Editing a minibinder against a Fodinibius DUF2914 domain-containing protein

Target sequence: MNIYKVSLLALFLFISGIAHAQNLEVEDIKLATAVEKHEAIGIDTTFTADVGTIYCYTIIKDATDSTQINHAWYYDGEEKARIPLTIAPSSRWRTWSSKSILPTWTGDWRVEVEDSKGNVIAEQSFTIHN

Starting binder sequence: QKYYSKFSKAQIKKILGKLVKAFKNPDDKAQDKAVDKIAKTLPKKQAKMLKSEVKDLKKFIKKLSPKLSEKKITALLVALVLALFGDSYHGQ

The predicted pose of the binder on its target:
Amino acid sequence: MNIYKVSLLALFLFISGIAHAQNLEVEDIKLATAVEKHEAIGIDTTFTADVGTIYCYTIIKDATDSTQINHAWYYDGEEKARIPLTIAPSSRWRTWSSKSILPTWTGDWRVEVEDSKGNVIAEQSFTIHN
Amino acid sequence: QKYYSKFSKAQIKKILGKLVKAFKNPDDKAQDKAVDKIAKTLPKKQAKMLKSEVKDLKKFIKKLSPKLSEKKITALLVALVLALFGDSYHGQ
Repeated sequence: MNIYKVSLLALFLFISGIAHAQNLEVEDIKLATAVEKHEAIGIDTTFTADVGTIYCYTIIKDATDSTQINHAWYYDGEEKARIPLTIAPSSRWRTWSSKSILPTWTGDWRVEVEDSKGNVIAEQSFTIHN
Repeated sequence: QKYYSKFSKAQIKKILGKLVKAFKNPDDKAQDKAVDKIAKTLPKKQAKMLKSEVKDLKKFIKKLSPKLSEKKITALLVALVLALFGDSYHGQ
């Protein structure tokens, strides 16, 4: 056995290790009527059509590298917003998006949290009624 | 920590002003023409959303009894413009 073969194997293993992607975990996802002092207020999954604005509040756990997520807002299965959010390395990163709500948008809603590769890593459904 | 919006406050105000002006004319076809003019100034996706949501809003208004005042119609146009162009976010 020669050193040349060992060096090629070590190089291959090193390159393979670089290909591993960060795994994000979502500790919490909530819908709310406000965010004050970095805290979600009026947390619920049911709202009236006159709510005005709904917040999606998320806590990202143990991010090891800077990355981006999206909050994708769906009404009756149709995308109404896709909001990019930057995540810094942190054991616990709080971030939120807001969606202004038309009074005609009664029915079933969903917010999905997508990682930078487009994988859905969390979701929360809610309803808006008259 | 930053707030992000795809459209500036100036752009939003301009779109709103044009929509309010358009809805002062009660003629459906004139309103649709004015909305089409506004849509031509927008990226394709936002243009399509504006036309669709204005159409739905007009249907919603027509079903209401009693008929809405100009002030209430303006409030609905504000809600529409904010819903389409006013989304934001905040990082930790």

The site on the target consists of strand residues E79, K80, I83 to T86 and W93 to S100, together with loop residues H38 and L102 to W105. The starting binder, 92 residues long, sets helices 3 and 4 against target K80 and the L102 to W105 loop, while its C-terminal tail runs along the strand from target R94 to K99. Every structure and binding outcome here comes from computation, and none has been measured in an experiment.

Each variant is made from, and compared with, the best design so far, called the incumbent. Edited residues always belong to the binder.

1. What does L80->V do in helix 4? Prediction: it is expected to hurt. Binder L80 rests against target L102, and with valine the complex has no reliable modelled arrangement. Valine is also hydrophobic, but it is shorter and branches next to the backbone, so the contact may depend on leucine's particular shape.

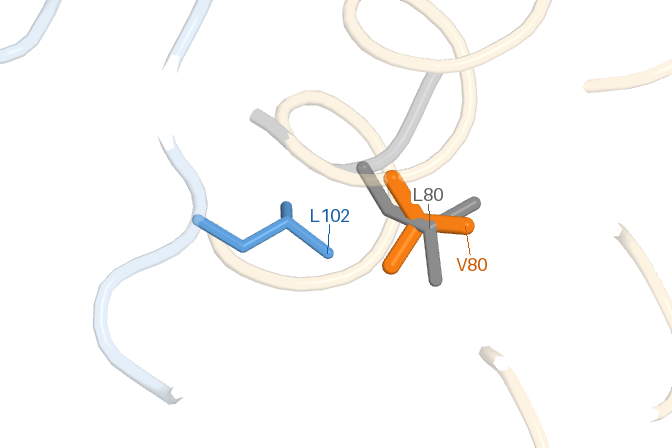
L80->V beside target L102, with the old side chain in gray, the new one in orange and target residues in blue. Only one of the repeated predictions is pictured each time, with dashes for its possible hydrogen bonds; the text follows the consensus of the predictions, so the two can differ.

2. How does D87->E, at the base of the tail, fare? Prediction: a gain, and this variant becomes the incumbent. D87 touches target I83 and forms a salt bridge with target K99, whereas E87 has no lasting contact. The tail rearranges: backbone pairing with target S98 passes from binder S88 to Y89, which leaves target I83, and binder H90 meets target L85. The benefit plausibly comes from this shift along the strand.

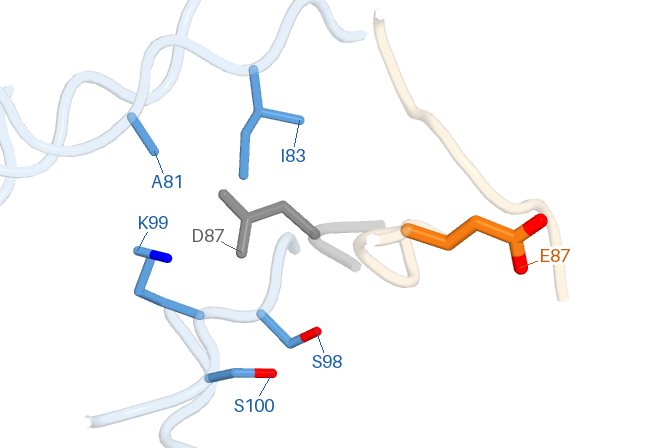
D87->E with target I83, S98, K99 and S100.

3. What follows from E53->L/D56->L/A83->T/G91->D? Prediction: a large loss, with no dependable pose. In helix 3, the incumbent's E53 bonds to target K80 and W105, and D56 grazes target T104. In helix 4, A83 nestles against target S100, L102 and W105, while the tail's G91 pairs with the backbone of target W96. Leucine cannot make E53's polar bonds and threonine may crowd position 83, but no single edit can be blamed.

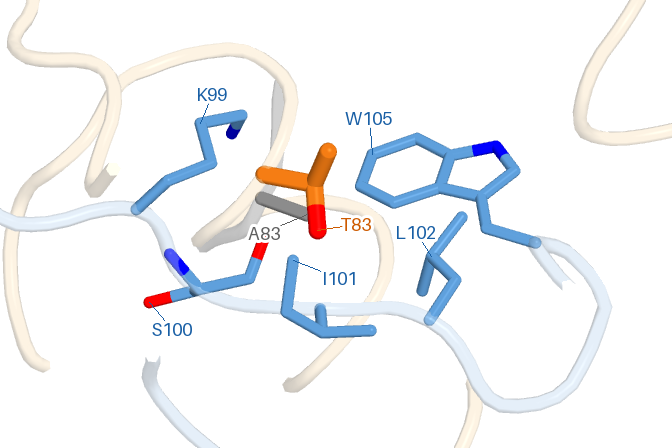
A83->T, with the variant laid onto the incumbent's pose, among target K99, S100, L102 and W105.

4. How does M49->P/E53->P/Y89->S compare? Prediction: it is expected to hurt badly. M49 only brushes target K80, E53 makes the salt bridge to it, and Y89 holds target S98 through backbone hydrogen bonds. The variant cannot be placed with confidence. Proline lacks the amide hydrogen a helix needs, so the prolines may disrupt helix 3, although their effect is not separated from the serine's.

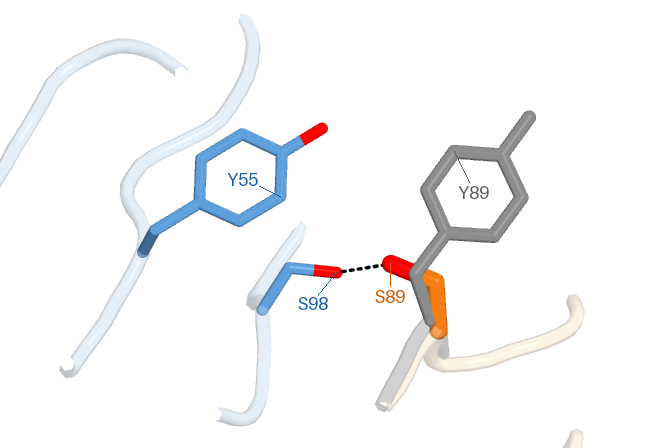
Y89->S near target Y55 and S98.

5. What is the effect of M49->E/S88->D/Y89->P/H90->A? Prediction: a gain, so all four edits enter the incumbent. S88 hydrogen-bonds to the backbone of target S98; D88 instead lies against target S98 and K99, forming a salt bridge with the lysine. P89 keeps the backbone bonds to target S98 and adds contact with target W96. Position 90 trades target L85 for S97, and E49 has no persistent partner. Charge pairing and a stiffer tail could both contribute, but the credit belongs to the group.

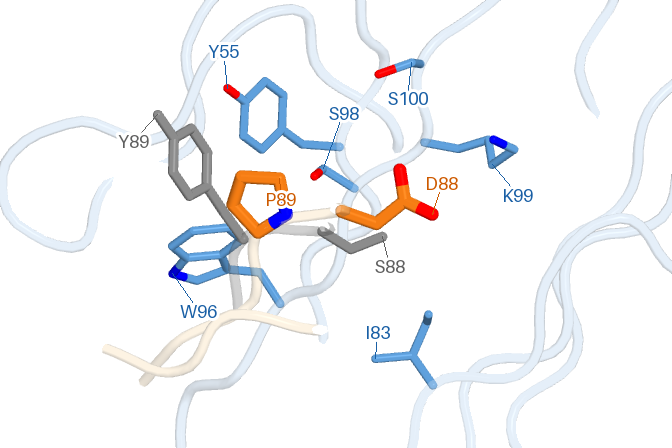
Y89->P and S88->D with target W96, S98, K99 and S100.

6. What happens with E53->D in helix 3? Prediction: a loss. Aspartate keeps the hydrogen bond and packing with target W105 and also touches target L102, but the salt bridge to target K80 disappears. The shorter side chain probably falls short of the lysine, a cost that seems to go uncompensated when this edit is made alone.

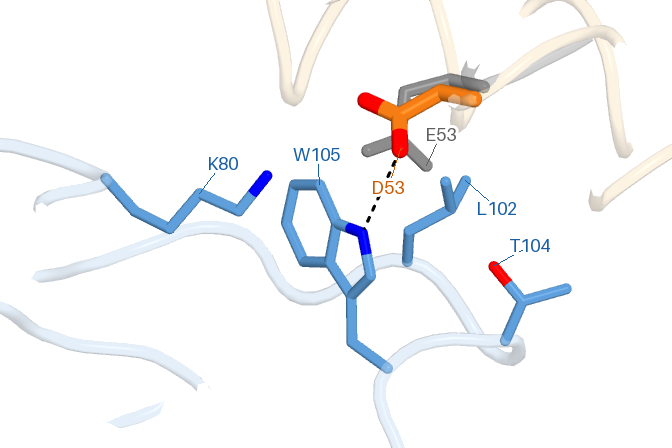
E53->D among target K80, L102, T104 and W105.

7. Where does F60->H/A83->S/D88->Y/Q92->I lead? Prediction: to a large loss and no trustworthy model of the complex. In the incumbent, F60 of helix 3 covers target P103 and T104, A83 sits against the same loop, D88 pairs with target K99, and Q92 reaches target H38 and W93. The edits make positions 60 and 83 more polar and remove the charge at 88, any of which might matter.

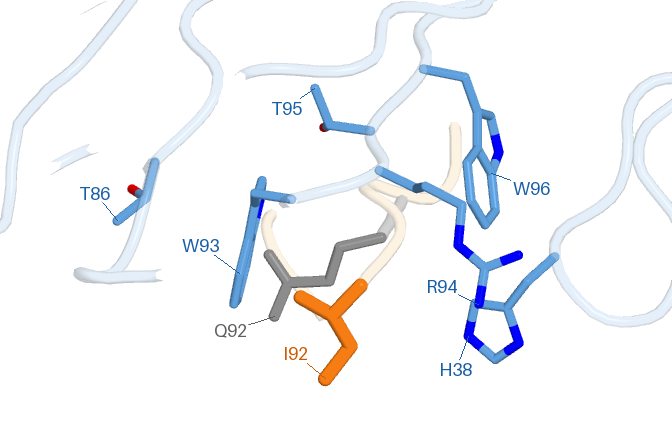
Q92->I near target H38, W93, R94 and T95.

8. How does L76->F in helix 4 turn out? Prediction: it is expected to hurt. Leucine makes only glancing contact with target P103, and phenylalanine lies more fully against it. Aromatic rings often pair well with proline, so the contacts do not explain this result.

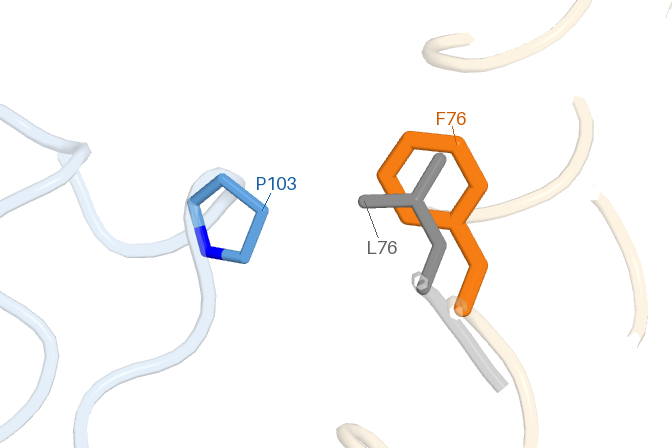
L76->F beside target P103.

9. What do the tail edits D88->S/A90->V/G91->S/Q92->R bring? Prediction: a loss. V90 adds contact with target L85, and S91 adds packing and hydrogen bonds at target T95 and W96. However, S88 gives up the salt bridge to target K99, while R92 loses the backbone bond to target H38 and only skims target W93. The lost interactions may outweigh the new ones, though the edits are not tested separately.

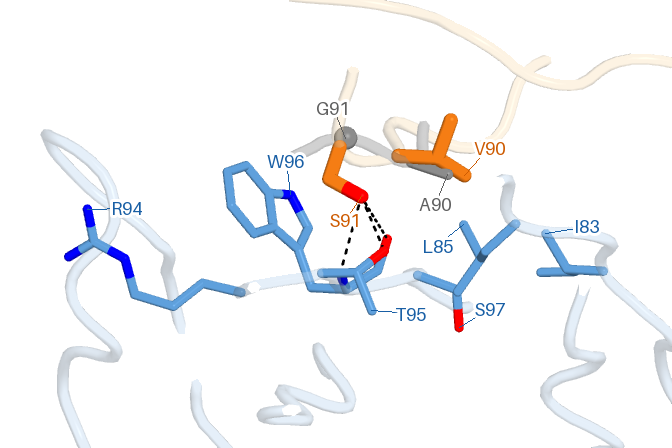
G91->S and A90->V with target L85, T95, W96 and S97.

10. What does L80->Y do? Prediction: a large loss. The leucine's contact with target L102 gives way to a complex with no settled pose. Since the smaller valine is also predicted to hurt, the likeliest reading is a close fit that suits leucine's size and shape.

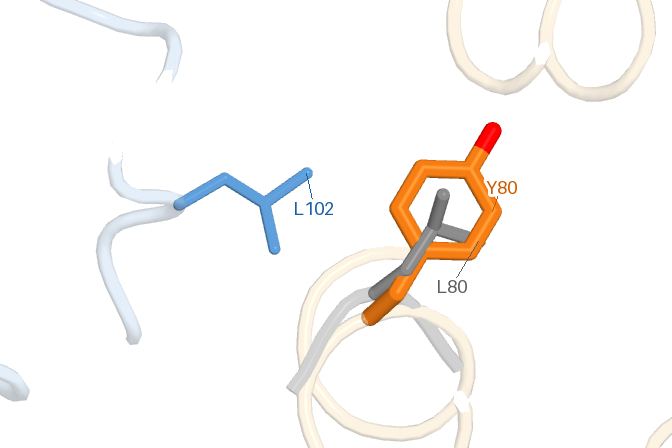
L80->Y beside target L102.

11. How does A83->D fare in helix 4? Prediction: it is expected to hurt severely, and no convincing pose emerges. The alanine fits among target S100, L102 and W105 while making a backbone hydrogen bond to target K99. Aspartate would force a larger, charged group into this largely nonpolar space. A need for a small nonpolar residue would also fit the earlier variants carrying threonine or serine here.

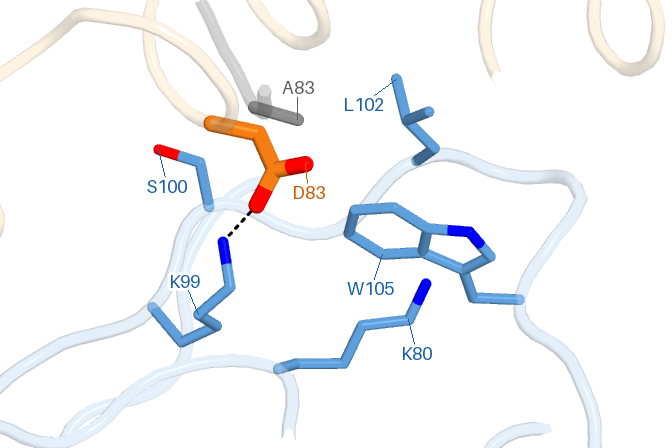
A83->D among target K99, S100, L102 and W105.

12. What comes of F60->Y? Prediction: essentially no change, and the incumbent stays. Either ring lies across target P103 and T104, and the added hydroxyl makes no new bond to the target. Binder Q92 picks up contact with target T95 without evident benefit. The shared aromatic ring is probably what serves this patch.

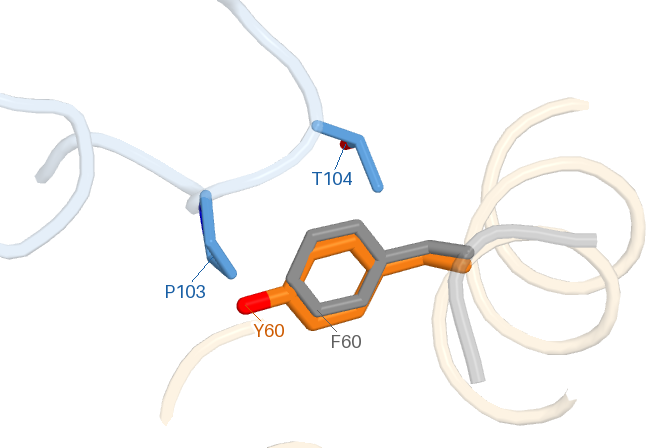
F60->Y against target P103 and T104.

13. What is the result of E53->F/A83->P/P89->T? Prediction: a heavy loss, with the binder's position left uncertain. Phenylalanine cannot reproduce E53's polar bonds to target K80 and W105. Proline may distort helix 4 where A83 meets the target loop, and threonine removes the P89 ring that touches target W96. Each is a possible cause.

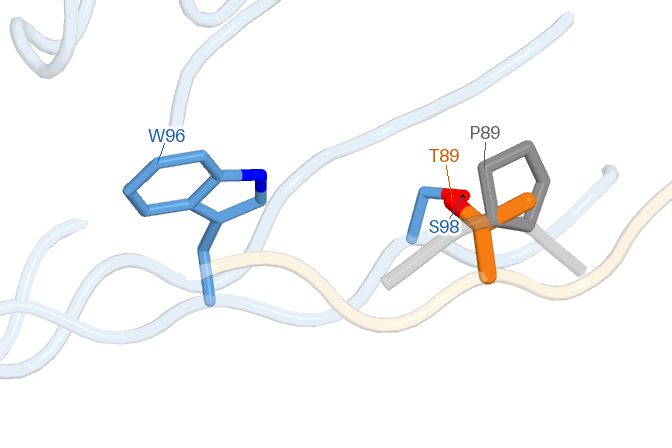
P89->T with target W96 and S98.

14. How does S52->K/E53->D/F60->Y, all in helix 3, compare? Prediction: a gain, and all three edits are carried forward. Position 52 has no stable target contact before or after. D53 holds target W105 without the salt bridge to target K80, and Y60 stays on target P103 and T104. Elsewhere, binder K45 gains a hydrogen bond to the backbone of target E79, and binder L84 meets target W105. Alone, E53->D is a predicted loss and F60->Y is neutral, so K52 or the combination may reseat the helices.

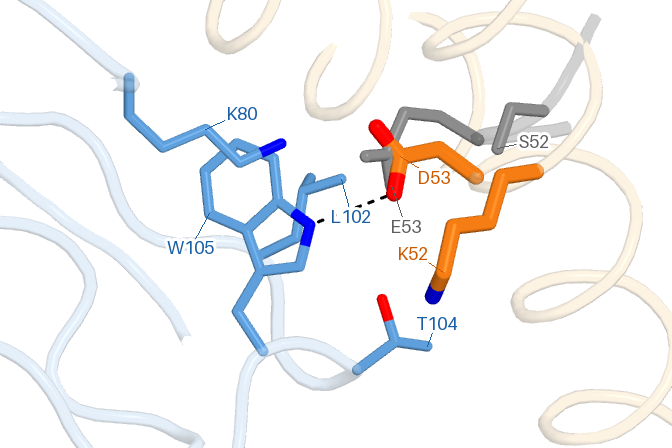
E53->D and S52->K with target K80, L102, T104 and W105.

15. What does A90->M do in the tail? Prediction: it is expected to hurt. Methionine keeps alanine's contact with target S97 and extends to target I83 and L85. These added hydrophobic contacts leave the result unexplained, but as in the variant carrying V90, reaching target L85 brings no net predicted benefit.

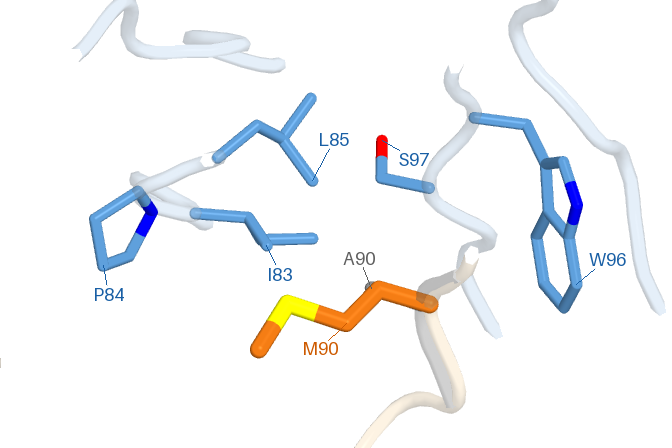
A90->M with target I83, L85 and S97.

16. What follows from K45->N in helix 3? Prediction: a loss. The lysine hydrogen-bonds to the backbone of target E79, while the shorter, neutral asparagine finds no regular partner. Binder Y4 also leaves target I83 and P84, and a new salt bridge from binder E49 to target K80 apparently does not compensate. Lysine's reach may help hold this edge of the interface.

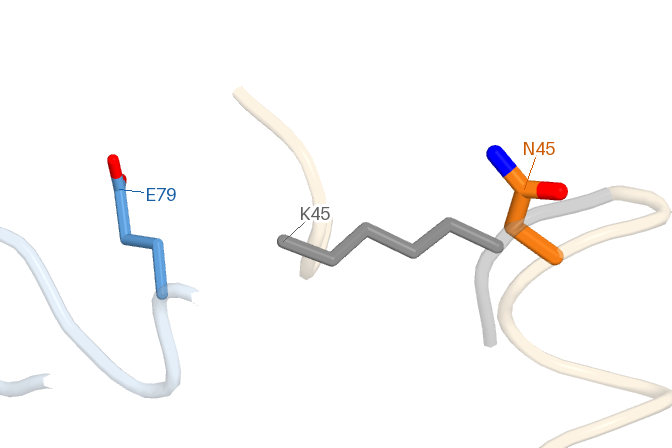
K45->N near target E79.

17. How does L80->I/L84->V/D88->G/P89->N turn out? Prediction: a large loss. I80 still touches target L102, but V84 loses target W105. G88 gives up the salt bridge to target K99 and the hydrogen bonds to target S100, and N89 keeps backbone pairing with target S98 but leaves target W96. Binder K45 and D53 also lose their partners, although binder E49 gains target K80 and binder L76 gains target L102 and P103. The damage appears spread across helices and tail, and cannot be assigned to one edit.

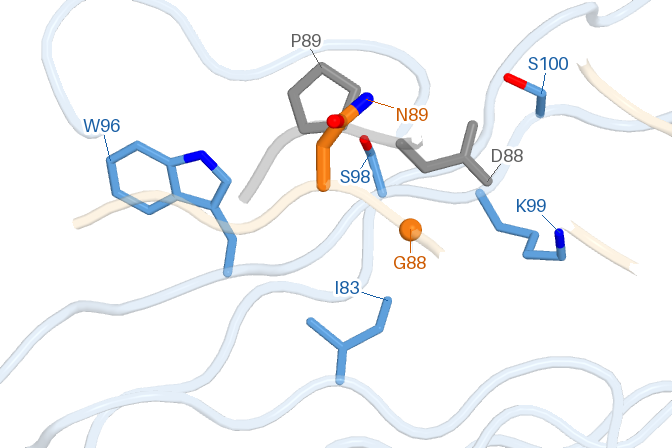
P89->N and D88->G with target W96, S98, K99 and S100.

The best design is variant 14, a large predicted gain over the start with a confidently modelled interface. It carries M49->E/S52->K/E53->D/F60->Y/D87->E/S88->D/Y89->P/H90->A.

Final binder sequence: QKYYSKFSKAQIKKILGKLVKAFKNPDDKAQDKAVDKIAKTLPKKQAKELKKDVKDLKKYIKKLSPKLSEKKITALLVALVLALFGEDPAGQ

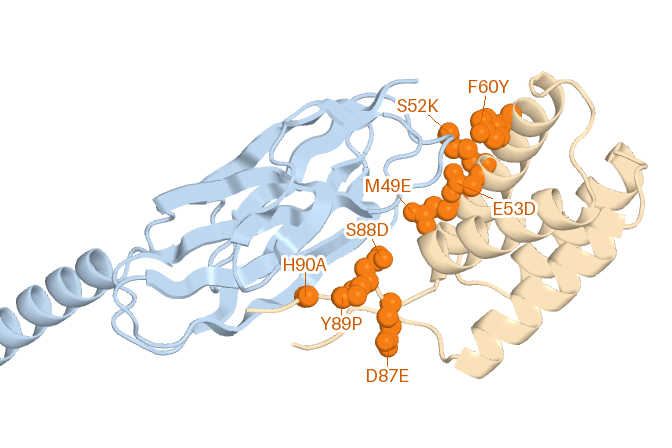
The whole final complex, with the target in pale blue, the binder in pale orange and side chains that differ from the start as orange spheres.

Against the target's L102 to W105 loop, the predictions favor a closely fitted nonpolar surface: alanine at binder position 83, leucine at 80 and either phenylalanine or tyrosine at 60, with binder L84 also meeting target W105. They favor an acidic residue at binder 53 that hydrogen-bonds to target W105, with aspartate ahead only alongside K52 and Y60. At binder 45, they favor lysine reaching target E79.

Along the target's strand, the predictions favor a tail whose backbone pairs with target S98 and W96 through binder positions 89 and 91. The preferred tail has glutamate at 87, aspartate at 88 facing target K99, and then proline, alanine and glycine, though the support for D88 and P89 comes only from grouped edits.

The predictions argue against charge or bulk at binder 83, reshaping the leucine at 80, and larger side chains at 76 or 90 even when they add contact. Variants that put proline into the interface helices or remove the acid at 88 are also predicted to do worse, always in company with other edits.